Substitutions in a minibinder against NusB

The binder covers a mostly helical surface of the transcription antitermination protein NusB from Aquificota, where aliphatic and aromatic side chains lie among charged ones. It is a 93-residue minibinder that meets this surface with its first and fourth helices. Every structure and outcome here is computed, not measured.

Target sequence: MRYRKGARDTAFLVLYRWDLRGENPGELFKEVVEEKNIKNKDAYEYAKKLVDTAVRHIEEIDSIIEKHLKGWSIDRLGYVERNALRLGVAELIFLKSKEPGRVFIDIVDLVKKYADEKAGKFVNGVLSAIYKAYITSSKEEKPSLKSE

Starting binder: QFPLLLRDAVLAIGKAEKLVKNPELRAAAARLIRELREGPSPEEILELLKEFAKELRRGADSAKDPEDIADYAYVIRVAYDAIGFFRILLARQ

Predicted starting complex, target first:
């Protein structure tokens, strides 16, 4: 599981560049992998899964994020914050991570690395609200399935 | 990775400039973009970005319209994100 922190960093950079440049995500993935000299196969595969998931579901991911910005447009977020949130939502909600605490820690660390502490607190707050809402919705969908 | 970071910084500031309305803010962003395109060193780029953020902070402090204040805050955030990447680049040297 230690390979996943590096995979999250890789996926983040791909999403950041995709957002900013509008270039092909597959080509951007190759670019970042080469720059970081990624040799661990598990890290490579997990980073690719994160990118593919985020790209495939980008419209729904952005809709989820925007609902928790209290009327602020997602377009008015900084690029680091926006793409860290996209990565977190992709992993927590669409991949349904079994280690959500680690995902939060690593995402907040990424934001601190590439931006600052204030940005880290912001991302943590928004992602926490999103995840809590997701958990509540999951419980509402399951009550009908628990009839014995 | 320096040429890509410079290109990304120019692109990010340029997109922010197009998104905001205040003419003084837009002019400051356009001026920064011209300076970044003159091929400064990574250290000079970092200094240009820091001075830009300071200028924008002064603009935000004197702004009256809440939309202008929000626009300044946004472009300052974009500048700080770019500063972060250049800080990482310089620390690796």
């Amino acid at each position: 599981m230690r390979y996943r922190k590096g995979a999250r960093d890789t996926a983040f950079l791909v999403l950041y560049r995709w957002d900013l440049r509008g270039e092909n995500p597959g080509e951007l993935f190759k670019e970042v992998v080469e720059e970081k000299n990624i040799k661990n196969k598990d890290a490579y595969e997990y980073a690719k899964k994160l990118v593919d998931t985020a790209v495939r579901h980008i419209e729904e991911i952005d809709s989820i994020i925007e609902k928790h910005l209290k009327g602020w447009s997602i377009d008015r977020l900084g690029y680091v914050e926006r793409n860290a949130l996209r990565l977190g939502v992709a992993e927590l909600i669409f991949l349904k991570s079994k280690e959500p605490g680690r995902v939060f820690i690593d995402i907040v660390d990424l934001v601190k690395k590439y931006a600052d502490e204030k940005a880290g607190k912001f991302v943590n707050g928004v992602l926490s609200a999103i995840y809590k809402a997701y958990i509540t919705s999951s419980k509402e969908e399951k009550p009908s399935l628990k009839s014995e | 990775q320096f040429p890509l970071l410079l290109r990304d910084a120019v692109l990010a500031i340029g997109k922010a400039e197009k998104l905001v309305k205040n003419p003084e803010l837009r002019a400051a962003a356009a001026r920064l973009i011209r300076e970044l395109r003159e091929g400064p060193s990574p250290e000079e780029i970092l200094e240009l970005l820091k001075e830009f953020a300071k200028e924008l902070r002064r603009g935000a402090d004197s702004a009256k319209d809440p939309e202008d204040i929000a626009d300044y805050a946004y472009v300052i955030r974009v500048a700080y994100d770019a500063i972060g990447f250049f800080r990482i680049l310089l620390a690796r040297q």

Each step changes the working design, the best binder so far, and is compared with it.

1. Q: Does Q1S make the binder stickier to the target? A: No, it is predicted to be about equally sticky. The binder's Gln1, in the opening loop, only grazes the target's Glu35, and serine makes no lasting contact. There seems to be little to lose here. The working design keeps Gln1.

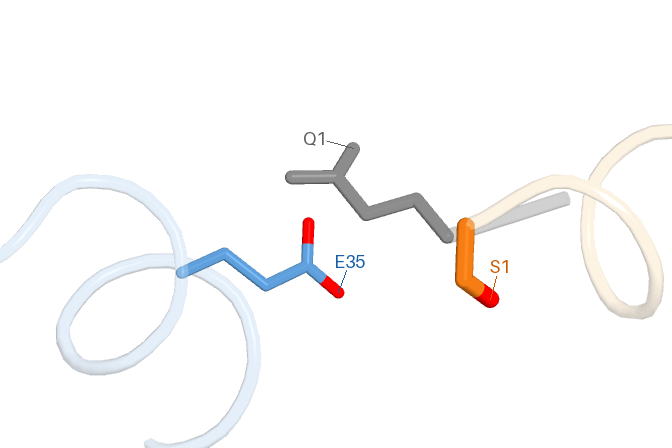
Q1S beside the target's Glu35, with the old side chain gray, the new one orange and target residues blue. In every panel, a dashed line is a polar contact in that particular model; a bond that most other predictions lack is treated as absent in the text.

2. Q: Does D8N help or hurt? A: It hurts predicted binding badly. The binder's Asp8, in helix 1, rests against the target's Leu20 and forms a salt bridge with its Arg21. Asparagine keeps the Leu20 contact but loses the bridge. Since the two side chains are nearly the same shape, the negative charge is probably what matters. Asp8 stays.

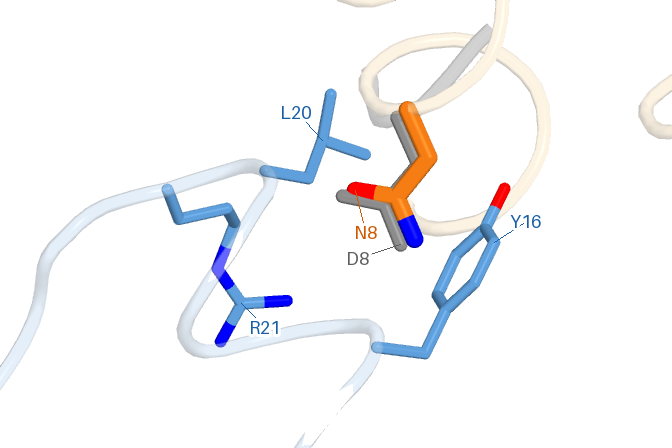
D8N with the target's Tyr16, Leu20 and Arg21.

3. Q: Is the A12L variant worth pursuing for binding? A: Not for binding, which is predicted to be about unchanged. In helix 1, leucine presses against the target's Leu20 and Tyr79, which alanine only brushes. However, the binder's Lys15 loses its hydrogen bond to the Leu20 backbone, and its Tyr74 leaves the target's Leu77. Gains and losses may cancel. Ala12 stays.

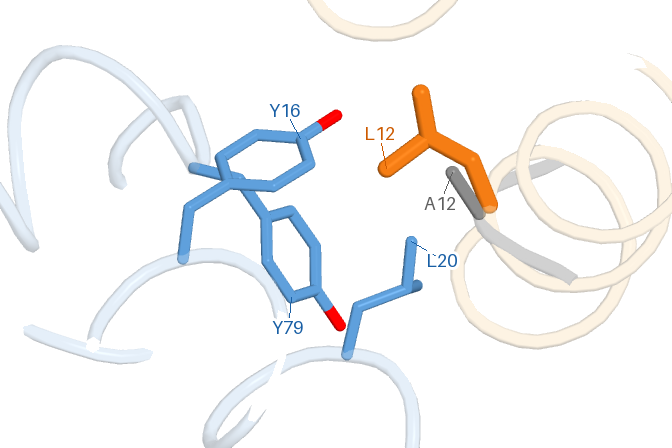
A12L with the target's Tyr16, Leu20 and Tyr79.

4. Q: Does A70D make the binder stickier? A: No, less sticky in the prediction. The binder's Ala70, in helix 4, just reaches the target's Arg76. Aspartate lies against the target's Trp72 and forms a hydrogen bond, involving backbone, with Arg76. The binder's Arg77 gains a hydrogen bond to the Arg76 backbone but gives up its packing on the target's Glu81 and its salt bridges to Glu81 and Asp116. A negative charge may be unwelcome against the indole ring, though the contacts do not settle the cause. Ala70 stays.

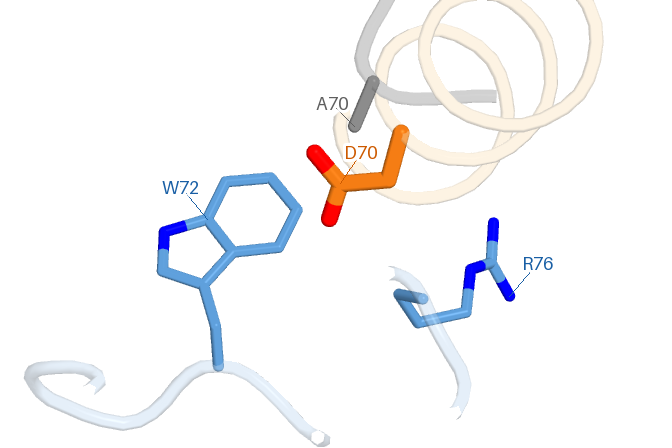
A70D with the target's Trp72 and Arg76.

5. Q: Does D81N help or hurt? A: It helps, by the prediction. The binder's Asp81, in helix 4, hydrogen-bonds to the backbone of the target's Tyr79 and Val80 and nestles against Val80, but sits close to the target's negative Glu81. Asparagine keeps these contacts without the charge, so relief of repulsion is the likely gain, even though the binder's Arg77 stops packing against Glu81. D81N enters the working design.

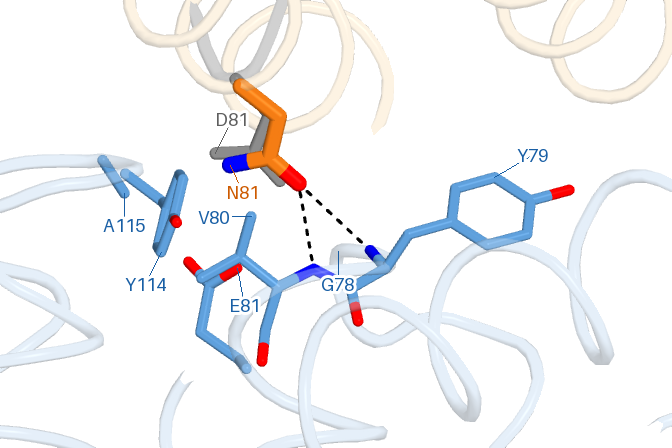
D81N with the target's Gly78, Tyr79, Val80, Glu81, Tyr114 and Ala115.

6. Q: Is the P40K variant worth pursuing? A: Yes, it is predicted to bind better. Neither proline nor lysine at this binder loop position keeps in touch with the target. Elsewhere, the binder's Arg87 gains a hydrogen bond to the backbone of the target's Ala115. Any benefit is presumably indirect, and the contacts do not show how it arises. P40K is carried forward.

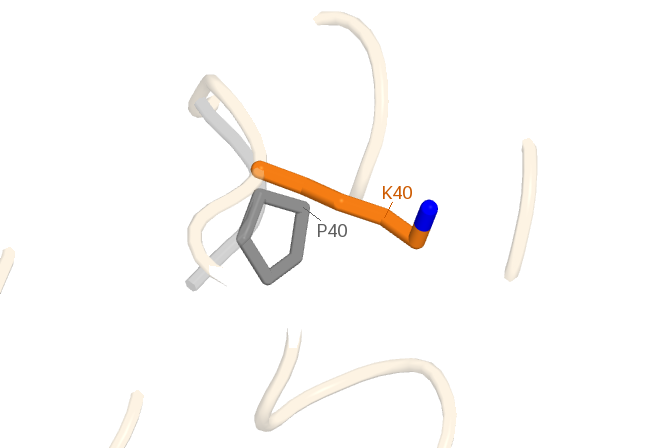
P40K, with no target residue close enough to be drawn.

7. Q: Does A82Q+I88A make the binder stickier? A: Yes, it is computed to be stickier. Both positions are in helix 4. Ala82 has no stable contact, whereas glutamine reaches the target's Tyr16 with a hydrogen bond. Alanine at 88 still lies against the target's Lys113 and Tyr114, as isoleucine does, and the binder's Phe85 adds contact with the target's Val80. The new bond, the smaller side chain or both could be responsible. Both substitutions join the working design.

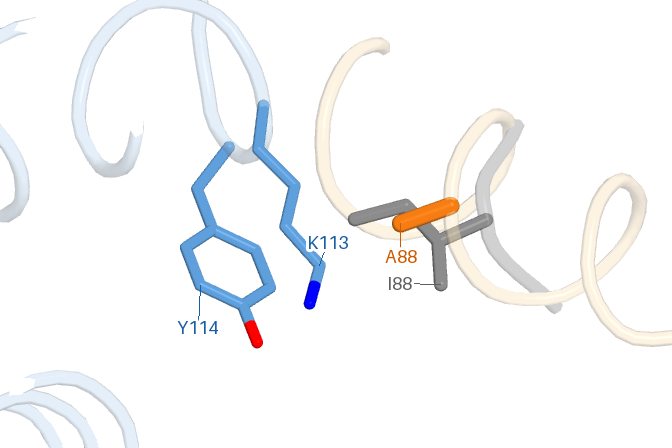
I88A with the target's Lys113 and Tyr114.

8. Q: Does N81F help or hurt? A: It hurts predicted binding severely. The binder's Asn81 by now hydrogen-bonds to the target's Glu81 as well as to the Tyr79 and Val80 backbone. With phenylalanine, the binder cannot be placed reliably on the target. The ring offers no such bonds and is probably too bulky for a site that accepts aspartate or asparagine. Asn81 stays.

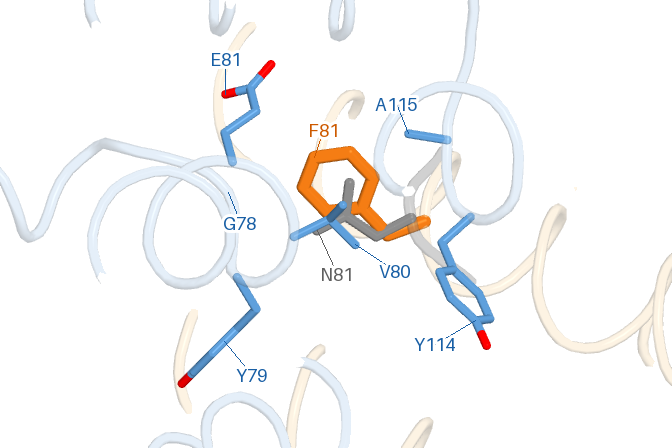
N81F with the target's Gly78, Tyr79, Val80, Glu81, Tyr114 and Ala115.

9. Q: Is the A12R+A88T variant worth pursuing? A: No, it is predicted to bind far worse. The binder's Ala12 now sits against the target's Leu20, and Ala88 against Lys113 and Tyr114. The variant yields no trustworthy bound arrangement. Both positions tolerate larger nonpolar residues in earlier steps, so added charge or polarity is a likelier problem than size alone, but neither substitution can be singled out. Both alanines stay.

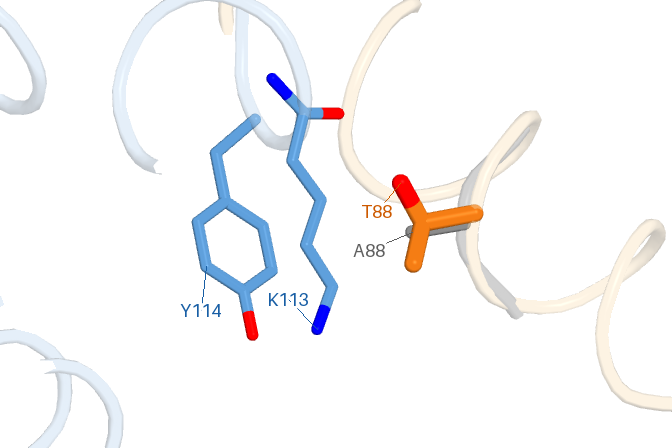
A88T with the target's Lys113 and Tyr114, the variant laid onto the earlier design's pose.

10. Q: Does R77I make the binder stickier? A: No, the modelled stickiness is about the same. The binder's Arg77, in helix 4, forms salt bridges with the target's Glu81 and Asp116, while isoleucine only skims Gly78 and Glu81. These bridges apparently add little on balance, so their loss alone is a weak explanation for step 4. Arg77 stays.

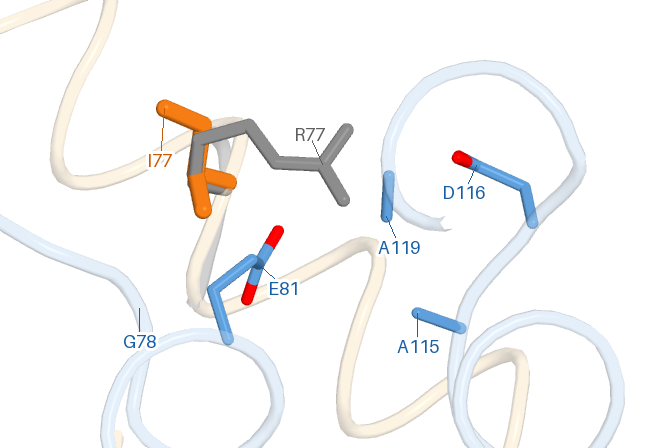
R77I with the target's Gly78, Glu81, Ala115, Asp116 and Ala119.

11. Q: Does Y74F help or hurt? A: Neither, as predicted. Both rings, in helix 4, lie against the target's Arg76 and Leu77, suggesting that the hydroxyl is dispensable. The binder's Ala12 and Val78 gain contact with the target's Tyr79, and its Leu19 gains a backbone hydrogen bond with Arg76. Meanwhile its Lys15 loses the bond to the target's Leu20, and its Ala88 leaves Tyr114. Tyr74 stays.

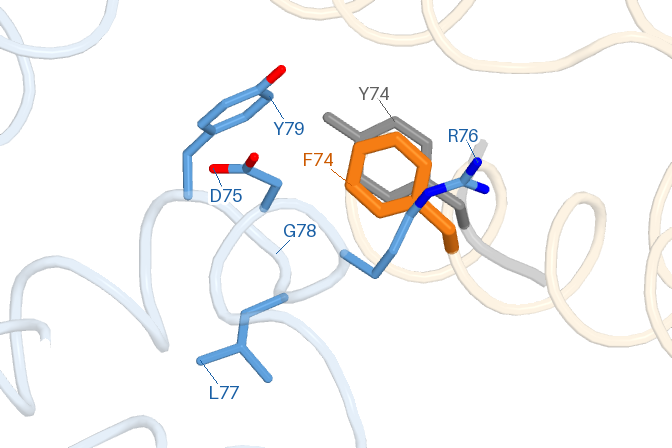
Y74F with the target's Asp75, Arg76, Leu77, Gly78 and Tyr79.

12. Q: Is the A70L variant worth pursuing? A: Not for binding, which is expected to stay about level. Leucine exchanges alanine's slight touch on the target's Arg76 for packing against its Trp72. Aspartate also reaches Trp72 in step 4, so its penalty may come from charge rather than size. Ala70 stays.

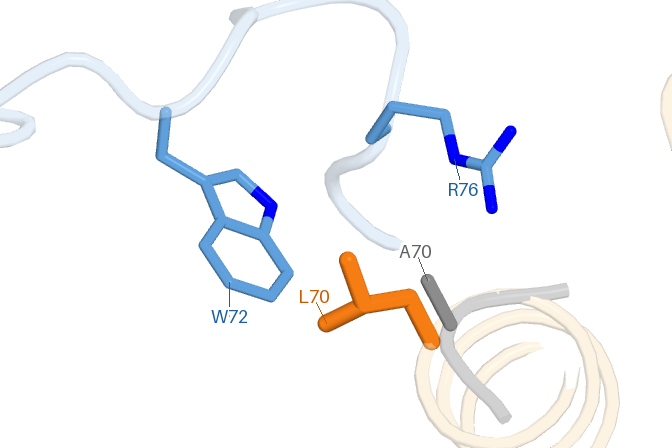
A70L with the target's Trp72 and Arg76.

13. Q: Does R7N make the binder stickier? A: No, it is predicted to hold about equally well. The binder's Arg7, in helix 1, forms a salt bridge with the target's Glu23 but lies near its positive Arg21. Asparagine has no persistent contact, so it plausibly sheds an attraction and a repulsion together. Arg7 stays.

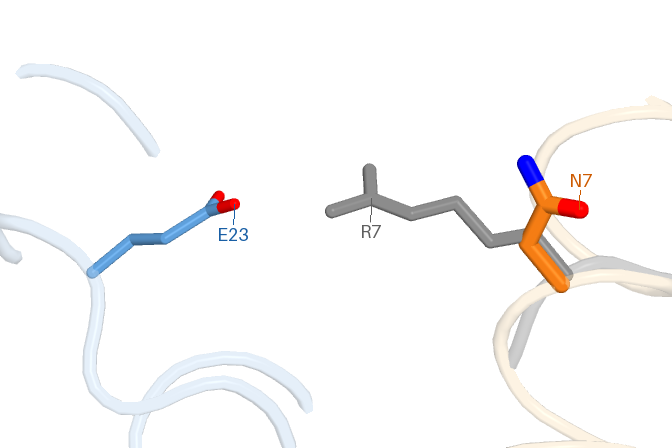
R7N with the target's Glu23.

14. Q: Does L4I help or hurt? A: Neither, in the computed comparison. The binder's Leu4, in helix 1, brushes the target's Arg21, Glu31 and Glu35, and isoleucine also brushes Arg17. Such glancing contacts probably cannot discriminate between isomers. Leu4 stays.

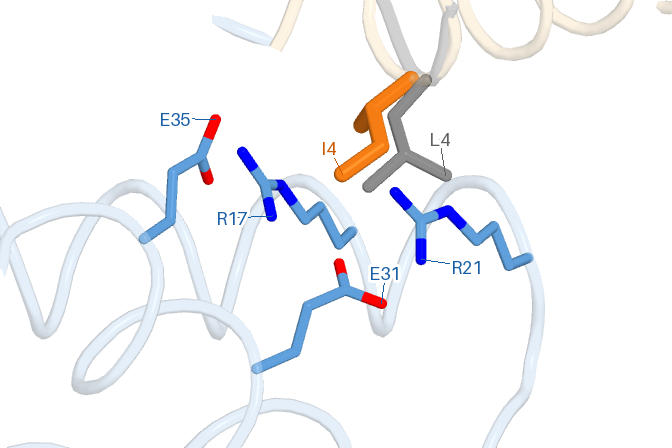
L4I with the target's Arg17, Arg21, Glu31 and Glu35.

15. Q: Is the Y80K variant worth pursuing? A: Yes, it is predicted to bind better. The binder's Tyr80, in helix 4, makes only light contact with the target's Tyr114, Ala115 and Asp116, whereas lysine forms a salt bridge with Asp116. The binder's Arg77 releases Glu81 and Asp116 and hydrogen-bonds to the target's Arg76 backbone. Position 80 may be better placed to pair with Asp116. Y80K is kept.

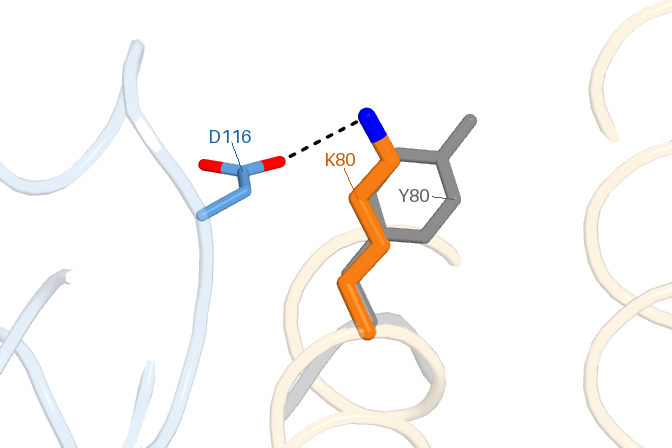
Y80K with the target's Asp116.

The best design overall carries P40K+Y80K+D81N+A82Q+I88A. It is predicted to bind far better than the starting binder, and its interface is modelled with confidence.

Final binder: QFPLLLRDAVLAIGKAEKLVKNPELRAAAARLIRELREGKSPEEILELLKEFAKELRRGADSAKDPEDIADYAYVIRVAKNQIGFFRALLARQ

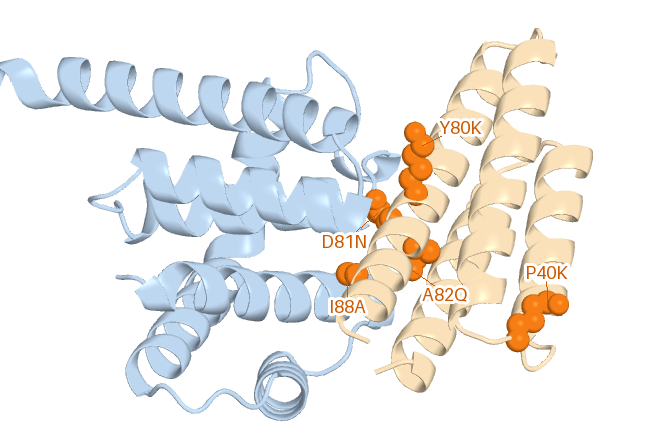
The whole final complex, with the target pale blue, the binder pale orange and the side chains that differ from the start as orange spheres.

On binder helix 1, the predictions favor a negative residue at 8 facing the target's Arg21. Nonpolar Leu11 and Ala12 cover the target's Leu20, and Lys15 bonds to its backbone.

On helix 4, they favor a small, neutral, polar residue at 81 that bonds to the target's Tyr79 and Val80 backbone without repelling Glu81, and a positive residue at 80 for the target's Asp116. Gln82, bonding to the target's Tyr16, and Ala88, against its Lys113 and Tyr114, are supported only as a pair. Either tested ring at 74 covers the target's Arg76. Asp71 pairs with that arginine, and Phe85 lies against the target's Leu13, Tyr16, Val80 and Tyr114, though neither position is varied. Away from the interface, lysine is favored over proline at 40.

The predictions argue against neutralizing binder position 8, placing aspartate at 70, putting a negative charge or a bulky ring at 81, and combining Arg12 with Thr88. The substitutions tried at 1, 4, 7 and 77, and leucine at 12 or 70, leave predicted binding about where it is.